The target was the cell division protein ZapA from an Acidobacteriota bacterium.

Target sequence: MPQDSSNVTNVEIHGLTYAVRSSLEPDVVNKYAAHVEKKMMDVETDEKAPTDSLKVAVLAALNITDEYFSSEGADQSVMRQVLKQVENLEKLIDEALASHA

Starting antibody Fv, numbered sequentially along each chain (heavy residues are marked H:, light residues L:, and target residues have no prefix): VH: DVQLQESGPSLVKPSQTLSLTCSVTGDSVSSNVWSWIRKFPGNRLEYMGYVNTGGKANYNPSLKSRISITRDTSKNQYYLDLNSVTTEDTATYYCANYGLRYWGQGTLVTVSA VL: DIVLTQSPATLSVTPGNSVSLSCRASQSVGKSLHWYQQKSHESPRLLIKFASESLSGIPSRFSGSGSGTDFTLSINSVETEDFGMYFCQQHYESPRTFGGGTKLEIK

Every structure and binding outcome here came from prediction, and none from measurement.

## Candidate 1: L:H91V

Carrying L:H91V in CDR-L3, the binder formed a predicted interaction about as strong as that of its parent, the starting design. The histidine had only grazed E37 and M41, and valine made no lasting contact, so there was probably little to lose. The parent was kept.

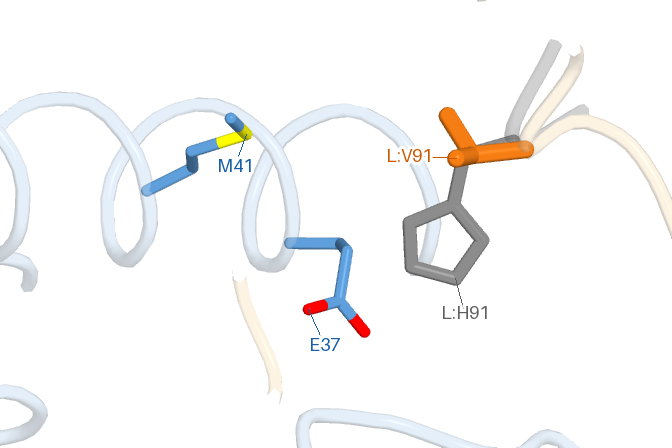
L:H91V near target E37 and M41, with the old side chain gray, the new one orange and target residues blue. In every panel, a dashed line is a polar contact in that particular model; the discussion ignores those that don't recur across predictions.

## Candidate 2: H:N52L

With H:N52L in CDR-H2, the binder was expected to bind less tightly. Asparagine had hydrogen-bonded to the backbone of G15 and rested against L16. The variant could not be placed reliably, but leucine's inability to form that bond was a plausible cause. It was dropped.

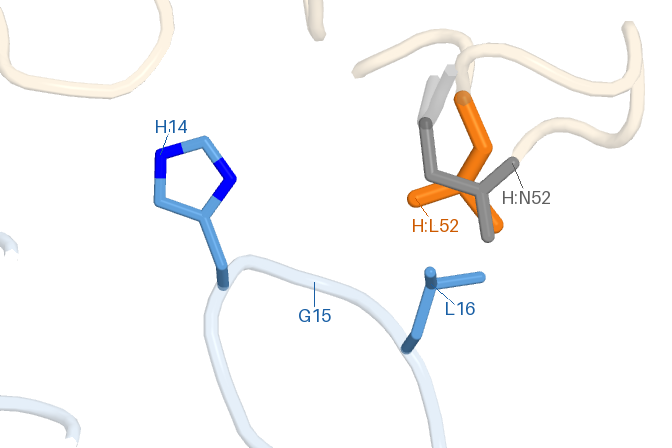
H:N52L beside target H14, G15 and L16.

## Candidate 3: L:F50D

For L:F50D in CDR-L2, predicted binding was weaker than the parent's. The phenylalanine ring had lain against K38 and M41 on a target helix. No dependable pose emerged, though a short, charged aspartate would cover those long side chains poorly and might be repelled by nearby D42. Phenylalanine stayed.

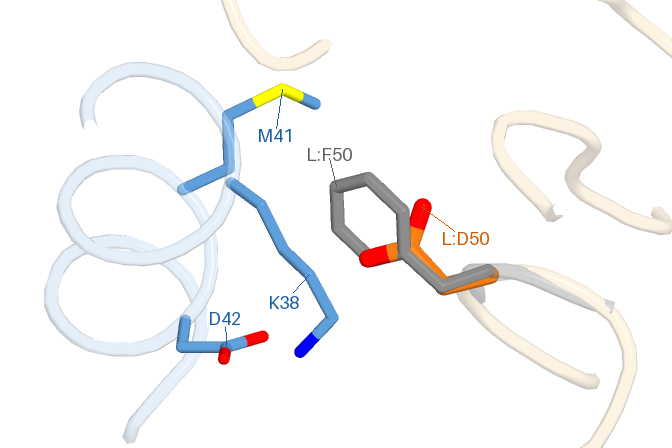
L:F50D overlaid on the parent's pose, with target K38, M41 and D42.

## Candidate 4: L:S56G

Carrying L:S56G in CDR-L2, the binder roughly matched the parent in predicted strength. Serine had packed against and hydrogen-bonded to E47 in a target loop, whereas glycine hardly reached it. That bond apparently contributed little, and the parent was retained.

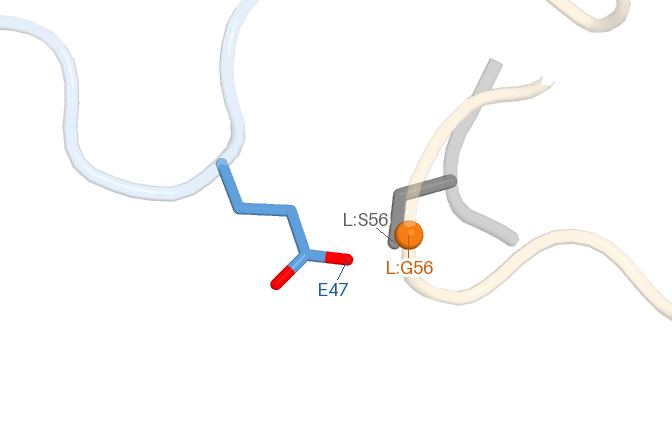
L:S56G next to target E47.

## Candidate 5: H:R101L

With H:R101L in CDR-H3, the binder was predicted to hold the target more tightly. Arginine had packed against T45 without forming a salt bridge, while leucine touched both T45 and E44. Even beside a glutamate, a nonpolar group fitted against the helix seemed more useful than a flexible positive charge. This candidate became the parent.

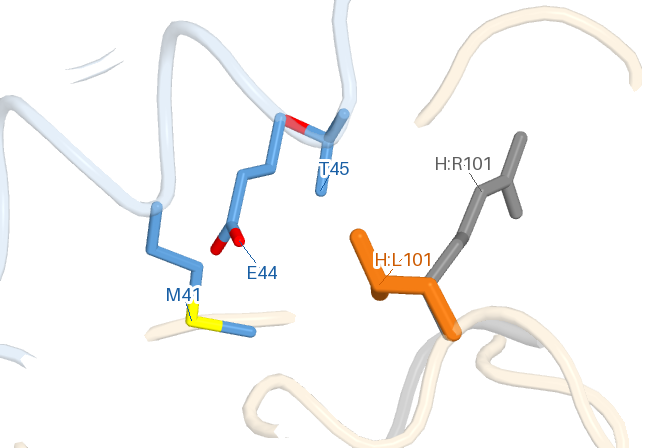
H:R101L with target M41, E44 and T45, the old binder overlaid on the new pose.

## Candidate 6: H:S31R and H:L101I

The variant combining H:S31R in CDR-H1 with H:L101I in CDR-H3 had stronger predicted binding than the parent. Like serine, arginine lay against D52 and kept a backbone-to-backbone hydrogen bond with S53. Isoleucine covered E44 and T45 as leucine had. These unchanged contacts did not explain the gain. A positive charge near D52 may have helped, but neither substitution was tested alone. Both were carried forward.

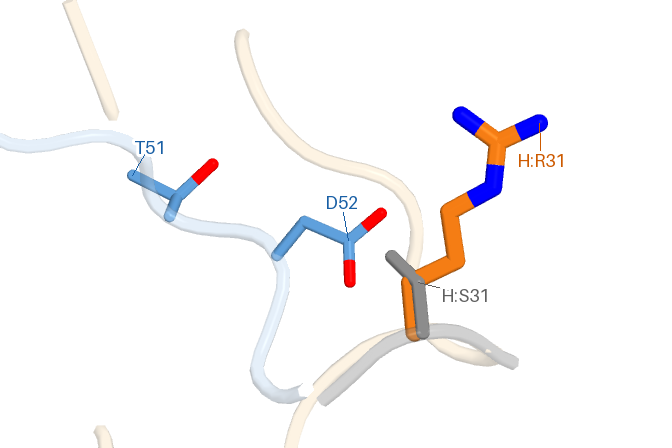
H:S31R near target T51 and D52.

## Candidate 7: H:Y98K

Carrying H:Y98K in CDR-H3, the binder formed a far weaker predicted interaction. In the parent, tyrosine hydrogen-bonded to E12 and packed against H14 and G15. The variant had no trustworthy pose. Lysine might seem suited to nearby E12 and E37, but its charge apparently could not replace a flat ring with a polar tip. It was rejected.

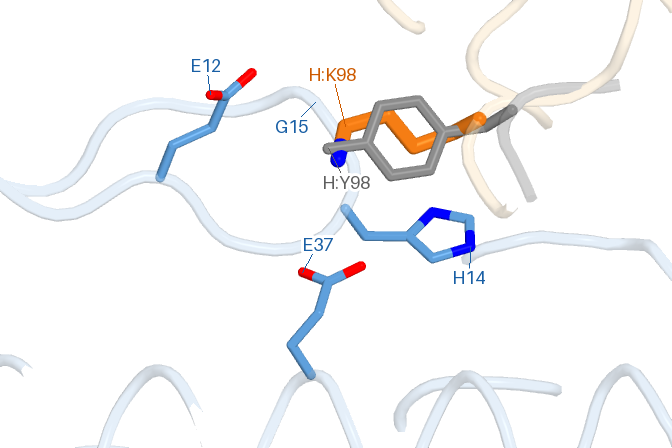
H:Y98K among target E12, H14, G15 and E37.

## Candidate 8: H:Y98F and L:F50G

With H:Y98F and L:F50G together, the binder was expected to bind much less tightly, and its position on the target was uncertain. The first substitution removed the hydroxyl that had bonded to E12, and the second removed the ring that had covered K38 and M41. Either loss could have mattered, so the result did not show that the hydroxyl itself was essential. Neither was kept.

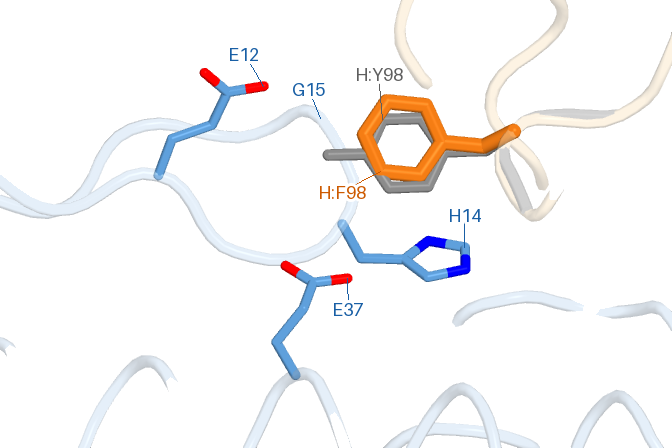
H:Y98F overlaid on the parent's pose, with target E12, H14, G15 and E37.

## Candidate 9: L:S56N

For L:S56N, predicted binding was on par with the parent's. Although asparagine can donate hydrogen bonds, it only brushed E47 and did not reproduce serine's bond. As with glycine, the result suggested that this contact was dispensable. Serine remained.

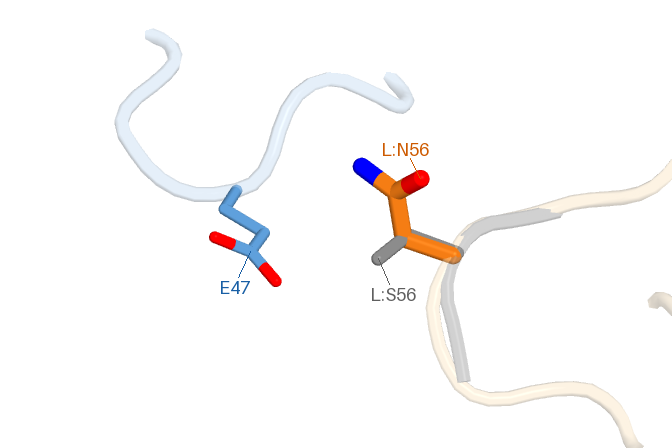
L:S56N near target E47, the old binder overlaid on the new pose.

## Candidate 10: H:N32Y and L:H34V

Carrying H:N32Y in CDR-H1 and L:H34V in CDR-L1, the binder came out about level with the parent in predicted strength. Asparagine had hydrogen-bonded to S53 and the T51 backbone, whereas tyrosine packed along P50, T51 and D52. Valine touched M41 as histidine had.

Nearby, H:V2 shifted from T51 to P50, and H:Y102 also met P50. H:D27 lost its hold on T51 and approached the like-charged D52. New packing may have offset the lost bonds, though the separate effects were unknown. The parent was kept.

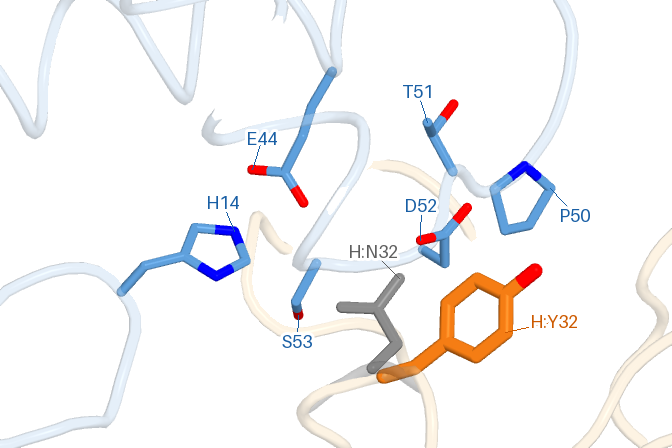
H:N32Y beside target P50, T51, D52 and S53.

## Candidate 11: L:E53P

With L:E53P in CDR-L2, the binder was predicted to bind more weakly. Glutamate had formed a salt bridge with K38 despite lying near the negative D42, and proline made no lasting contact. L:K49 gained contacts with D42 and T45, while L:L55 lost T45. The missing salt bridge, or proline's constraint on the loop, could have explained the decline. The substitution was discarded.

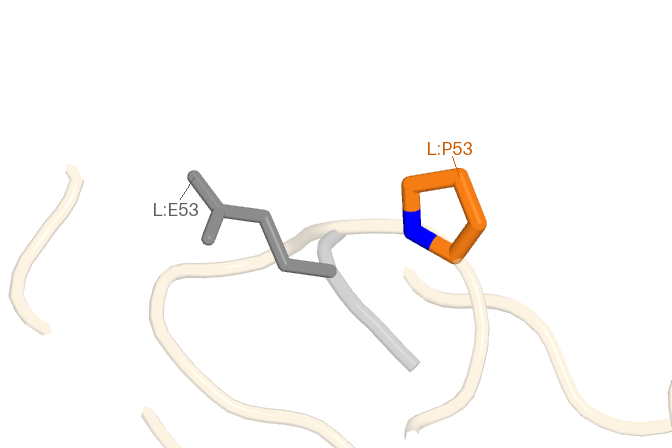
L:E53P, the old binder overlaid on the new pose, with no target residue close enough to draw.

## Candidate 12: H:V33L

For H:V33L in CDR-H1, computed binding was far weaker than the parent's. Valine had packed against H14, and leucine reached G15 as well. However, H:N52 lost its bond to the G15 backbone, H:V2 lost T51, and H:N32 switched from the side chain of S53 to its backbone. The longer residue probably crowded the target loop and disturbed its neighbors. Valine stayed.

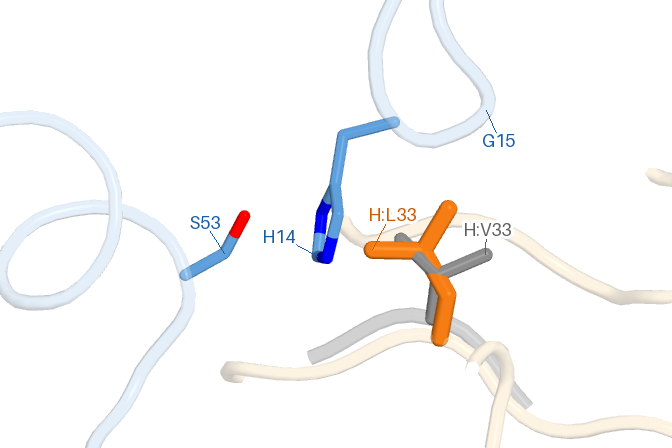
H:V33L with target H14, G15 and S53.

## Candidate 13: H:G99F

Carrying H:G99F in CDR-H3, the binder formed a stronger predicted interaction. Glycine had scarcely touched M41, whereas phenylalanine packed against H14, E37, M40, M41 and E44. The ring appeared to fill vacant space between the loop and the helix, where methionines offered nonpolar surface.

H:N97 and H:Y98 also gained hydrogen bonds to E44 and E37, respectively, and H:N52 settled against G15, although H:N32 lost its bond to S53. This candidate became the parent.

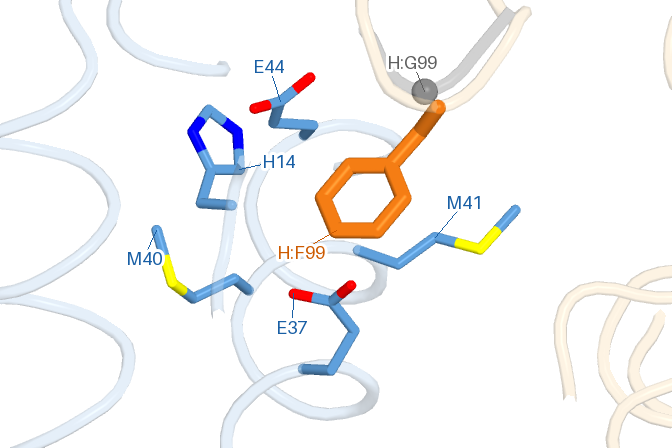
H:G99F among target H14, E37, M40, M41 and E44.

## Candidate 14: H:F99L

With H:F99L, the binder was expected to bind far less tightly. Leucine still touched H14, E37 and M41 but missed M40 and E44. The hydrogen bonds from H:N97 to E44 and from H:Y50 to the G15 backbone disappeared, as did H:N52's packing against G15. Hydrophobicity alone seemed insufficient without the ring's reach and shape. Phenylalanine was retained.

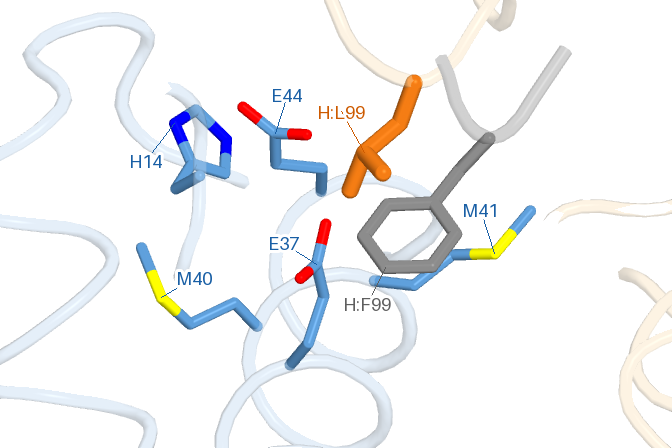
H:F99L with target H14, E37, M40, M41 and E44.

## Candidate 15: L:G30D

For L:G30D in CDR-L1, predicted binding was about the same as the parent's. Neither glycine nor aspartate made steady contact with the target. A hydrogen bond from L:H91 to E37 was lost at little apparent cost, and the parent was kept.

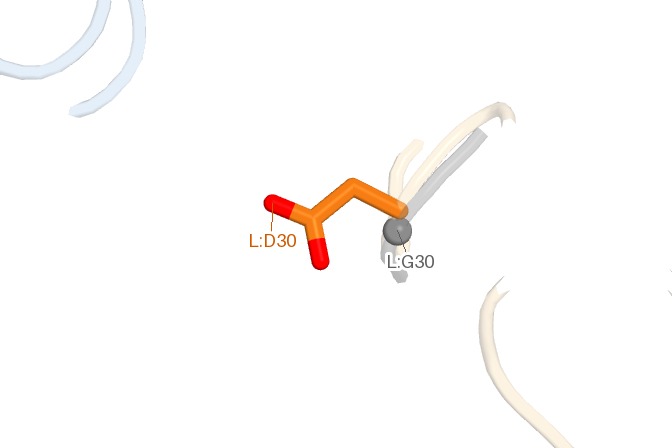
L:G30D, with no target residue close enough to draw.

## The resulting design

The best design was candidate 13, which differed from the start by H:S31R, H:G99F and H:R101I. Its predicted binding was far stronger than the starting design's, and its interface was modelled with confidence. In this model, H:R31 also formed a salt bridge with D52.

Final sequence: VH: DVQLQESGPSLVKPSQTLSLTCSVTGDSVSRNVWSWIRKFPGNRLEYMGYVNTGGKANYNPSLKSRISITRDTSKNQYYLDLNSVTTEDTATYYCANYFLIYWGQGTLVTVSA VL: DIVLTQSPATLSVTPGNSVSLSCRASQSVGKSLHWYQQKSHESPRLLIKFASESLSGIPSRFSGSGSGTDFTLSINSVETEDFGMYFCQQHYESPRTFGGGTKLEIK

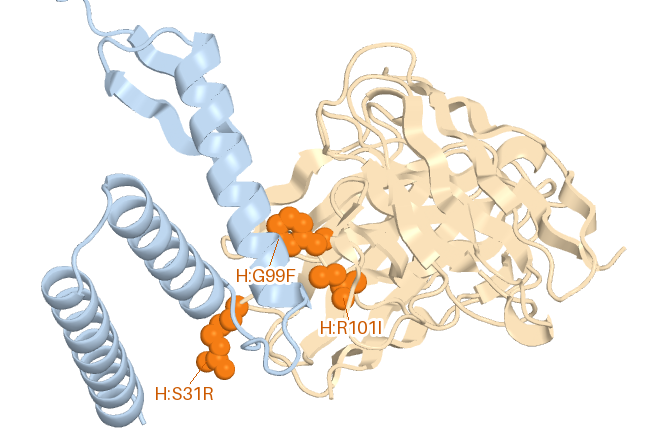
The final complex, with the target pale blue, the binder pale orange and side chains that differ from the start as orange spheres.

## What the predictions favored

Against the target helix, the predictions favored shape-matched nonpolar side chains: phenylalanine at H:99 reaching from H14 to M40, M41 and E44, leucine or isoleucine at H:101 against E44 and T45, and phenylalanine at L:50 over K38 and M41.

Around the H14–G15 loop, they favored tyrosine at H:98, a compact valine at H:33 and asparagine at H:52 to bond with the backbone. Charge appeared useful where it had a partner, as with L:E53 and K38, and possibly H:R31 and D52. L:30, L:56 and L:91 tolerated the substitutions tried but gained nothing.

The changes to avoid, by these predictions, were a smaller side chain at H:99, extra bulk at H:33, charged replacements for the rings at H:98 and L:50, loss of the polar group at H:52, and proline at L:53.